An antibody Fv against a Kribbella immunity protein 35 domain-containing protein

The starting design is an antibody Fv that sits across helices, strands and a loop of its target, an immunity protein 35 domain-containing protein from Kribbella. Nothing here is measured: the structures and all effects on binding are computed.

Target: MSVTEARTVLAAWLAQHSVAPDTWTPEALQGWHTSHAEEWIVFTSPGNANRLFLVADSNVFSFAPSELSLAKAVRAAREEGQR

Starting design: VH: EVQLVESGGGLVQPGGSLRLSCAASGFTISDYLMNWVRQAPGKGLEWVGEIRKMRSRGTTHYAESVKGRFTISRDDSKNSLYLQMNSLKTEDTAVYYCAREGGVSSFGVPPQLPPVPWGQGTTVTVSS VL: DIVMTQTPLSLSVTPGQPASISCKSSQSLRQSFIFTSLNWVLQKPGQSPQRLIYEGSNRLSGVPDRFSGSGSGTDFTLKISRVEAEDVGVYYCMQDLDLDTFGQGTKLEIK

Predicted complex (target, then binder):
């Protein structure tokens, strides 16, 4: 999955789960930091390093890295995505 | 206010059993990975084991030193975590803490929570 | 299992002076290019442990900026730029890449 495809998935997810849904477009996410962890693309919100989003295929998971390591979050996301 | 309170510690003979409890308030443990950590008198911290969310099938993992003797369980309806300790040894003498780690969510942006809480601990003494 | 090794095990510091604690892991703690599963935990006398640093260098809310974490891969350092009386306690590094393991602890005392 490309970062561009992942932005589209994440933007739709944020729109569905946000108090301000009209502000979430793929373009709004282009300034967000991205990295990879196994099959997941990891997004970091600008100005809030304690909020990460994991995107793979159509699945999105969020977590706070101050509470759960990225490695553990990837394992949890894989397990919950298989349910 | 986020709080974890351990209980159930006491004096027990080698070979005995004891069950510790950890009651959570101010948050719902069903969303979180939960840990047990212990500290022998005058010693450092030792991880005991973890239990994952029931949405993640409640999978448990244990330190080698306790594997096969200790069992972690959770009762999300009572917002509580448990540690069943069997075949206790003098080396199990410690203060036992429960601790929360985070979880992943597919249903929303995670809240900005205060620092991960540790309980005050409960003391287990294994001696004859 | 990932083994965590701390040095020194004991440290005595004059108030206002810097302190430095080293931690080495038996395996790389890097999950990805910028993510490292290394934490620093403080246990003050008579208190429960509290986390100070997550992901190698990020301070938790309420932790003074005189605390800084650095390092990557297998070698990590916690620095206190100016030690204060309230900083007394035992400092642990802890990995959370695969399960959890703690270093032996470093006892910080005031001279």
């Amino acid at each position: 999955m490309s970062v561009t495809e992942a932005r589209t998935v994440l933007a739709a997810w944020l729109a569905q789960h946000s108090v301000a849904p009209d502000t979430w477009t793929p373009e709004a996410l282009q300034g967000w930091h991205t990295s990879h962890a196994e099959e997941w693309i990891v997004f970091t919100s600008p100005g809030n390093a304690n909020r990460l989003f994991l995107v793979a295929d159509s699945n999105v998971f969020s977590f706070a890295p101050s509470e759960l390591s990225l490695a553990k979050a990837v394992r949890a996301a894989r397990e919950e995505g298989q349910r | 206010e986020v709080q974890l309170v351990e209980s159930g510690g006491g004096l027990v003979q080698p070979g005995g059993s004891l069950r510790l409890s950890c009651a959570a308030s101010g948050f719902t443990i069903s969303d979180y990975l939960m840990n047990w950590v212990r500290q022998a008198p005058g010693k450092g911290l030792e991880w005991v084991g973890e239990i994952r969310k029931m949405r993640s099938r409640g999978t448990t993992h244990y330190a080698e030193s306790v594997k096969g003797r200790f069992t972690i369980s959770r009762d999300d309806s009572k917002n509580s975590l448990y540690l069943q300790m069997n075949s206790l040894k003098t080396e199990d003498t410690a203060v036992y803490y429960c601790a929360r780690e985070g979880g992943v969510s597919s249903f929303g942006v995670p809240p900005q929570l205060p620092p991960v809480p540790w309980g005050q601990g409960t003391t287990v003494t294994v001696s004859s | 299992d990932i083994v965590m090794t701390q040095t020194p095990l004991s440290l005595s510091v004059t108030p206002g002076q810097p302190a430095s604690i080293s931690c080495k892991s038996s395996q790389s703690l890097r999950q990805s290019f910028i993510f490292t599963s290394l934490n620093w935990v403080l246990q003050k006398p008579g208190q429960s442990p509290q986390r100070l640093i997550y992901e190698g260098s990020n301070r938790l809310s309420g932790v003074p900026d005189r605390f800084s974490g650095s390092g990557s891969g297998t070698d990590f350092t916690l620095k206190i730029s100016r030690v204060e009386a309230e900083d007394v306690g035992v400092y642990y590094c802890m990995q959370d890449l695969d399960l959890d393991t703690f270093g032996q602890g470093t006892k910080l005392e005031i001279k």

Numbering runs sequentially along each chain rather than by an antibody scheme. Binder residues are marked VH or VL, and unmarked residues are the target's.

CDR-H3 makes backbone hydrogen bonds with S62 and E67 and sets VH V104 among F61, F63, A73 and A76. CDR-H2 offers positive charges to E79 and E80, while VH E50, VH E101 and VL D100 form salt bridges with K72. In CDR-L1, VL F35 rests against V42, L52 and L70. Each design is made from and compared with the parent, the best design up to that point.

1. In CDR-H3, VH takes G to A at position 102 and S to T at position 105. The original residues pair their backbones with those of E67 and S62, respectively. The design scores below the parent and is dropped. VH T105 keeps its hydrogen bond, but VH A102 lies against E67 without one, and the VH E50 bridge to K72 disappears. The alanine methyl may hinder a close backbone approach, though the two substitutions are not separated.

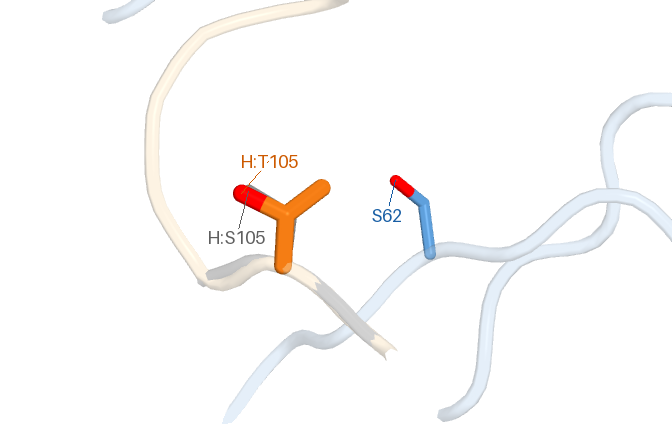
VH S to T at position 105 beside S62, with the old side chain gray, the new one orange and the target blue. These views use one predicted model apiece and draw its polar contacts as dashes; the text counts only contacts that most of the models share.

2. VH S to N at position 56 alters a CDR-H2 residue that only grazes A76, E79, E80 and R83. The calculation has no real preference, and the parent stays. The asparagine brushes the first three of these, so it seems to add little. VH E50 again loses K72, suggesting that this bridge is dispensable.

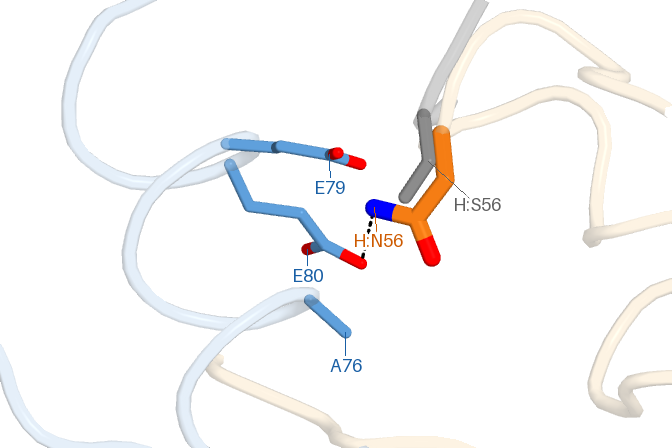
VH S to N at position 56, near A76, E79 and E80.

3. VH G to R at position 103 comes with VH Q to D at position 112, both in CDR-H3. The glycine lightly touches S62, F63 and L68, and the glutamine skims N48, N50 and R51. By the model, this design is more likely to bind, and it becomes the parent. VH D112 forms a salt bridge with R51, whereas VH R103 has only the same faint contacts. Elsewhere VH S56 gains a hydrogen bond to E79 and VH V109 meets W13, while VH E50 and VH G108 lose their bonds to K72 and S62. Charge pairing with R51 is a plausible reason, but either substitution could contribute.

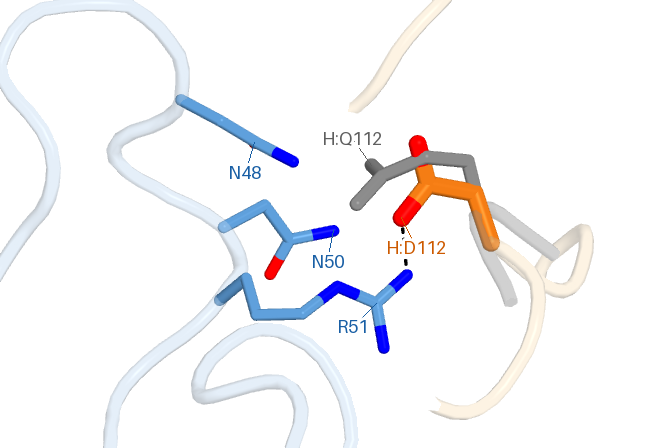
VH Q to D at position 112, with N48, N50 and R51.

4. The substitutions are VH V to F at position 104 and VL S to V at position 32. The valine occupies the hydrophobic patch of F61, F63, A73 and A76, and the serine, in CDR-L1, just reaches S35, H36 and L70. The calculation strongly disfavors the pair. VH F104 extends its contacts to L68, A77 and E80, and VL V32 leans on A37 and L70. More contact need not mean a better fit, and the ring may be too large for a site that suits valine.

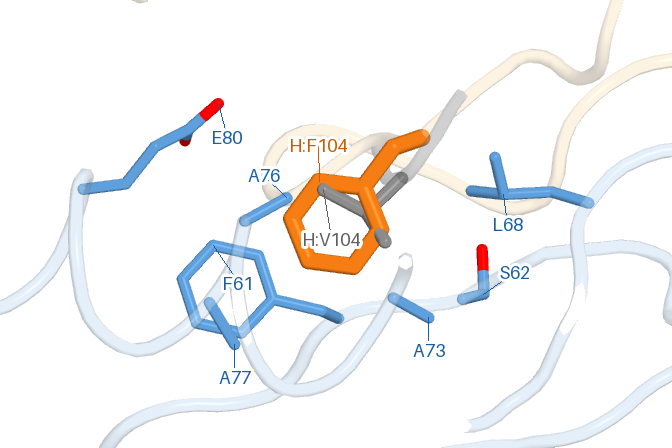
VH V to F at position 104, among F61, L68, A73, A76, A77 and E80.

5. VH P to S at position 111 is paired with VL Q to A at position 31. The CDR-H3 proline grazes R51, and the CDR-L1 glutamine lies against L70 and A71. The design scores about level with the parent and is not kept. VH S111 has no stable target contact, and VL A31 retains only L70. Neither original side chain appears essential.

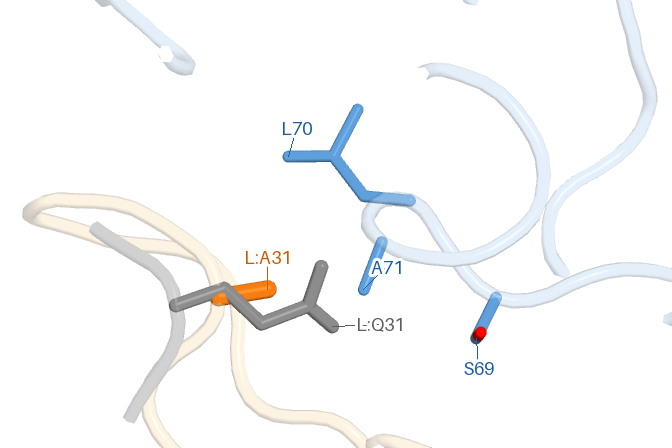
VL Q to A at position 31, beside S69, L70 and A71.

6. Next come VH S to Y at position 56 and VL Q to G at position 31. In the parent, the serine hydrogen-bonds to E79 and the glutamine contacts L70 and A71. By the model, binding is about as likely as before, so the parent stands. VH Y56 lies across E79 and E80 and hydrogen-bonds to the latter, while VL G31 loses steady contact. A gain may offset a loss, or both positions may simply be tolerant, as designs 2 and 5 suggest.

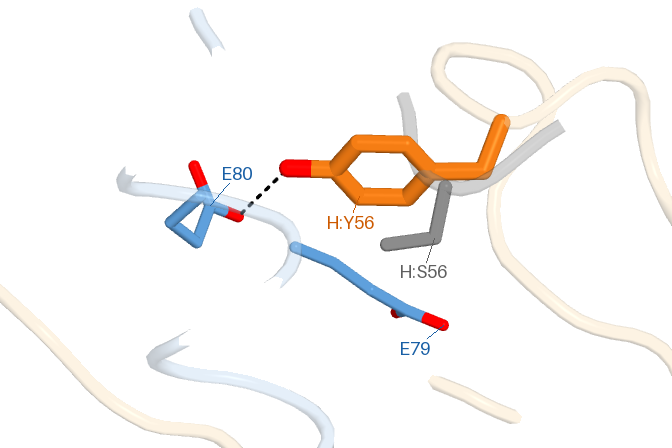
VH S to Y at position 56, with E79 and E80.

7. This design carries VH V to Y at position 104 and VL L to M at position 97. The valine sits among F61, F63, A73 and A76, and the CDR-L3 leucine brushes A71. It scores far below the parent. VH Y104 reaches L68 and E80 but gives up packing against F63 and A73, while VL M97 contacts A71 and bonds to R75 through its backbone. Hydrogen bonds from VH S56 to E79 and VL L99 to K72 are lost. Both designs with a ring at VH 104 fall steeply, which points to crowding there, although each also has a VL substitution.

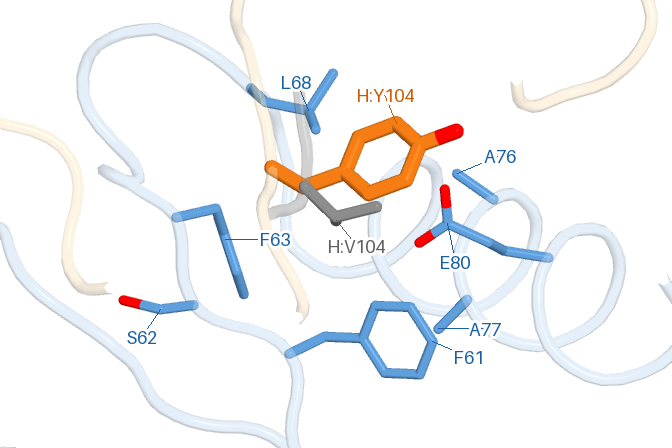
VH V to Y at position 104, among F61, F63, L68, A76 and E80.

8. VH receives R to W at position 52 and P to E at position 111. The CDR-H2 arginine bridges to E79 but also lies against the like-charged R75, and the proline skims R51. The calculation favors this design, making it the new parent. VH W52 spreads over K72, R75 and A76, VH E111 still only skims R51, and VL S32 gains a hydrogen bond to the H36 backbone. Relief of repulsion at R75 and a longer-range attraction to R51 are both possible explanations.

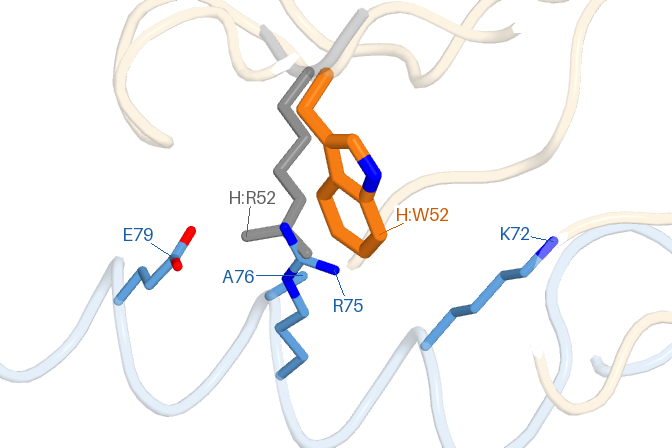
VH R to W at position 52, with K72, R75, A76 and E79.

9. The only substitution is VH G to D at position 108, in CDR-H3, where the glycine backbone hydrogen-bonds to S62. The design scores above the parent and replaces it. The aspartate keeps that bond, and nearby VH P110 now settles against R51 and A64. The gain belongs to this substitution, yet the new side chain has no clear partner. It may act by steadying the loop, since aspartate allows less backbone freedom than glycine.

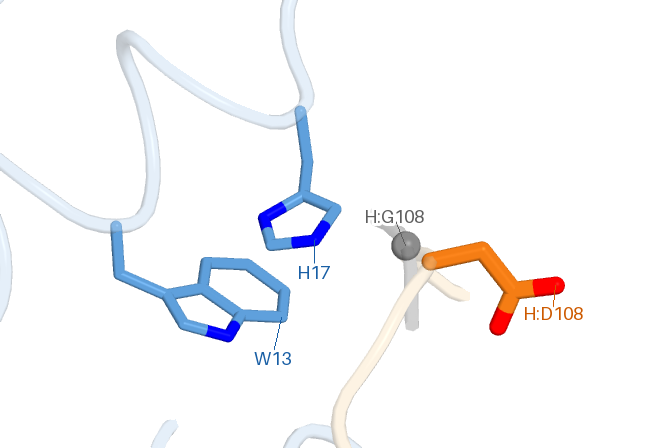
VH G to D at position 108, near W13 and H17.

10. VH G to F at position 102 replaces the glycine whose backbone pairs with that of E67. The model finds this design far less likely to bind. It cannot place the Fv reliably, so there are no new contacts to interpret. Taken with design 1, this suggests that the close approach to E67 leaves little room for a side chain.

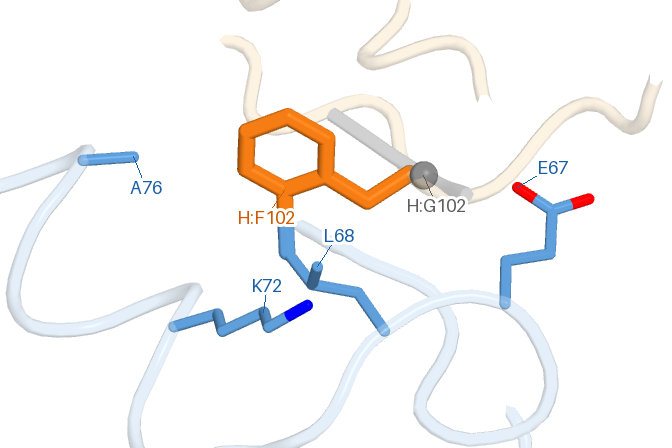
VH G to F at position 102, with E67, L68, K72 and A76.

11. In CDR-L1, VL F to N at position 33 changes a residue with no stable target contact. The result is essentially a tie, and the parent is retained. VL N33 just reaches S35, and VH P110 adds contact with S62. The position probably lies too far toward the rim for its chemistry to matter much.

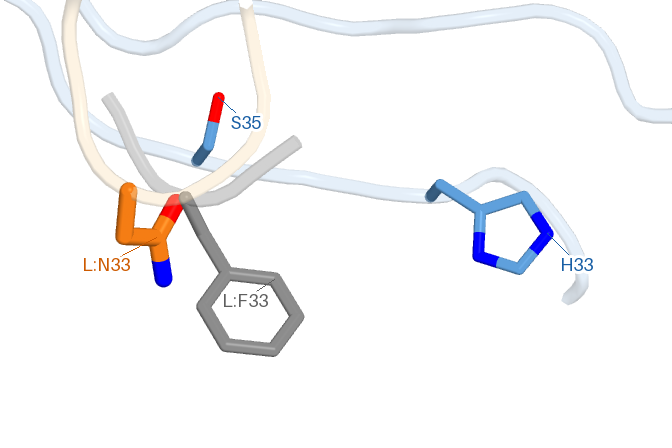
VL F to N at position 33, near the target's H33 and S35.

12. VL Q to A at position 31 now appears alone, shortening the side chain that rests on L70 and A71. It is neither favored nor disfavored, and is not carried forward. As in design 5, the alanine keeps only L70, so the contact with A71 seems to be worth little.

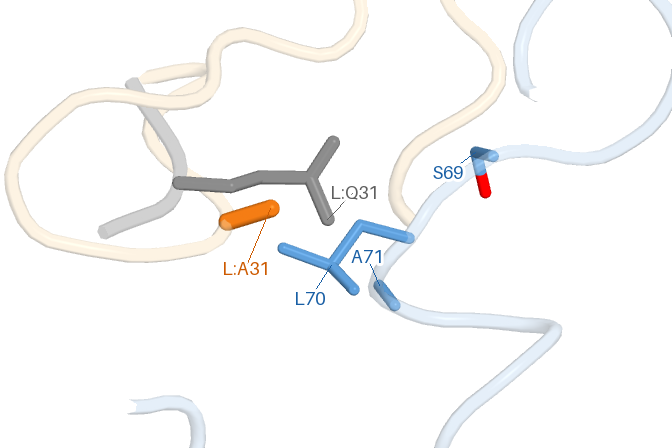
VL Q to A at position 31, with S69, L70 and A71.

13. VH R to G at position 57 removes a CDR-H2 side chain that has no lasting contact with the target. The design scores much like the parent, which stays. The glycine makes no steady contact either, consistent with a position outside the interface. VH K53 gains packing with E80 and VH R55 a backbone hydrogen bond to R83, without evident benefit.

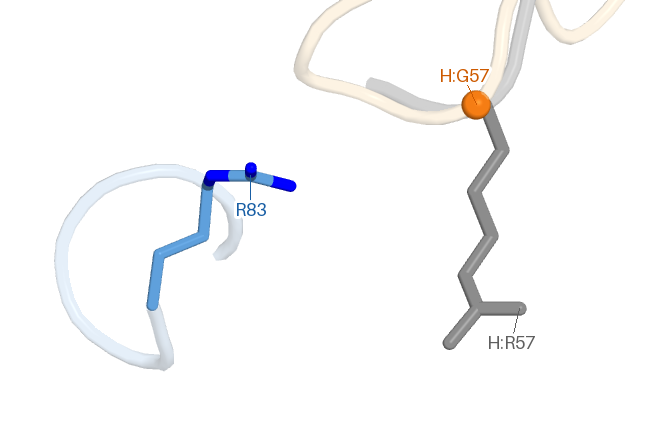
VH R to G at position 57, near R83.

14. VH W to R at position 52 is combined with VL F to N at position 33. The tryptophan covers K72, R75 and A76, and the phenylalanine has no steady partner. Predicted binding hardly moves, and the parent is kept. VH R52 returns to lie against R75 despite their like charges, and VL N33 stays clear of the target. Since the VL substitution is neutral alone, tryptophan seems unnecessary in this background, a caution against crediting it with the gain in design 8.

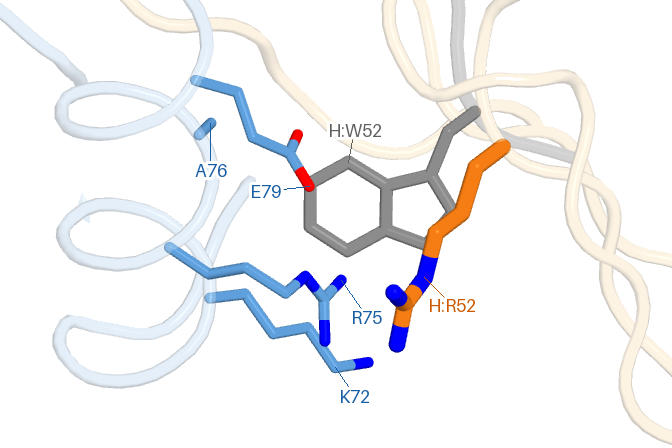
VH W to R at position 52, with K72, R75, A76 and E79.

15. In CDR-L3, VL takes L to A at position 99 and D to N at position 100. Both original residues engage K72, the leucine by a backbone hydrogen bond and the aspartate by a salt bridge. The calculation rates the design about equal to the parent, and it is set aside. VL A99 preserves the backbone bond, while VL N100 only brushes K72. The acidic VH residues around that lysine may make this bridge redundant.

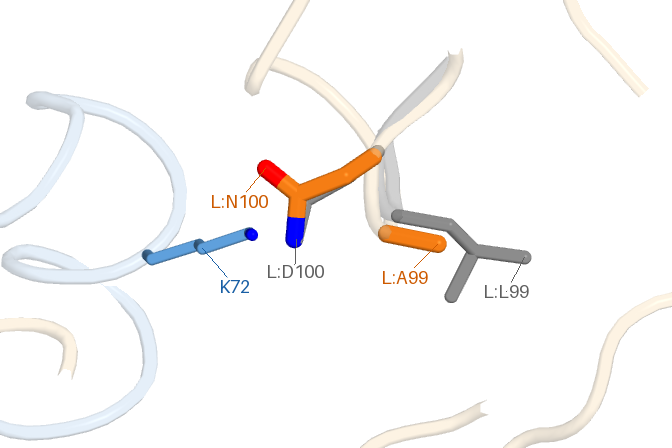
VL L to A at position 99 and D to N at position 100, beside K72.

16. VH D to F at position 108 accompanies VL I to Q at position 34. The aspartate backbone bonds to S62, and the CDR-L1 isoleucine rests against H33. This design scores below the parent. VH F108 loses the bond and merely grazes H17, VH P110 loses its packing with R51 and A64, and VL Q34 touches H33, T34 and S35 only lightly. A disturbed CDR-H3, the loss of nonpolar contact at H33, or both could be responsible.

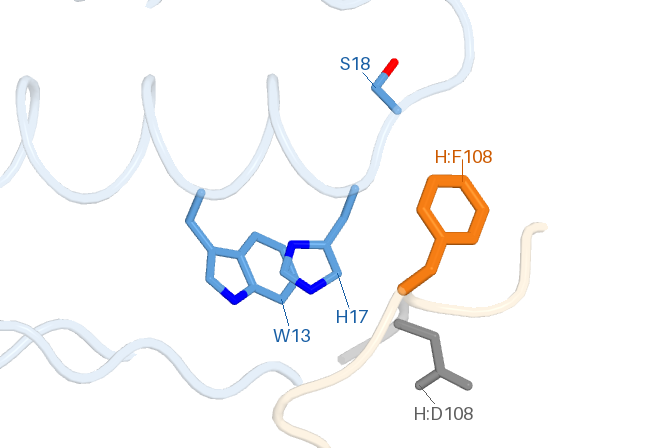
VH D to F at position 108, near W13, H17 and S18.

The best design overall is design 9, which scores far above the start and has a confidently predicted interface. Its substitutions are all in VH: R to W at position 52, G to R at 103, G to D at 108, P to E at 111 and Q to D at 112.

Final design: VH: EVQLVESGGGLVQPGGSLRLSCAASGFTISDYLMNWVRQAPGKGLEWVGEIWKMRSRGTTHYAESVKGRFTISRDDSKNSLYLQMNSLKTEDTAVYYCAREGRVSSFDVPEDLPPVPWGQGTTVTVSS VL: DIVMTQTPLSLSVTPGQPASISCKSSQSLRQSFIFTSLNWVLQKPGQSPQRLIYEGSNRLSGVPDRFSGSGSGTDFTLKISRVEAEDVGVYYCMQDLDLDTFGQGTKLEIK

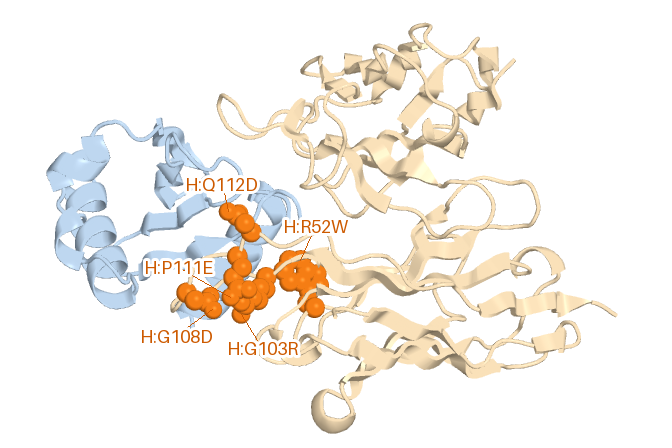
The whole final complex, with the target pale blue, the binder pale orange and side chains that differ from the start as orange spheres.

Against this target, the predictions favor a closely fitted CDR-H3. That means glycine at VH 102 for backbone pairing with E67, a compact hydrophobic valine at VH 104 against F61, A73 and A76, and backbone bonds to S62 from VH 105 and 108. They also favor acidic residues later in the loop. Aspartate at VH 108 helps by itself, while glutamate at VH 111 and aspartate at VH 112, both near R51, are supported only as members of pairs.

Around this core, the favored design keeps acidic groups at K72, basic groups at E67 and E80, and nonpolar VL I34 and VL F35 against H33, V42, L52 and L70. The calculation accepts tryptophan or arginine at VH 52 and tolerates the substitutions tried at VH 56 and 57 and VL 31, 33, 99 and 100. It disfavors phenylalanine at VH 108 together with glutamine at VL 34, and above all it disfavors designs with an aromatic ring at VH 102 or 104.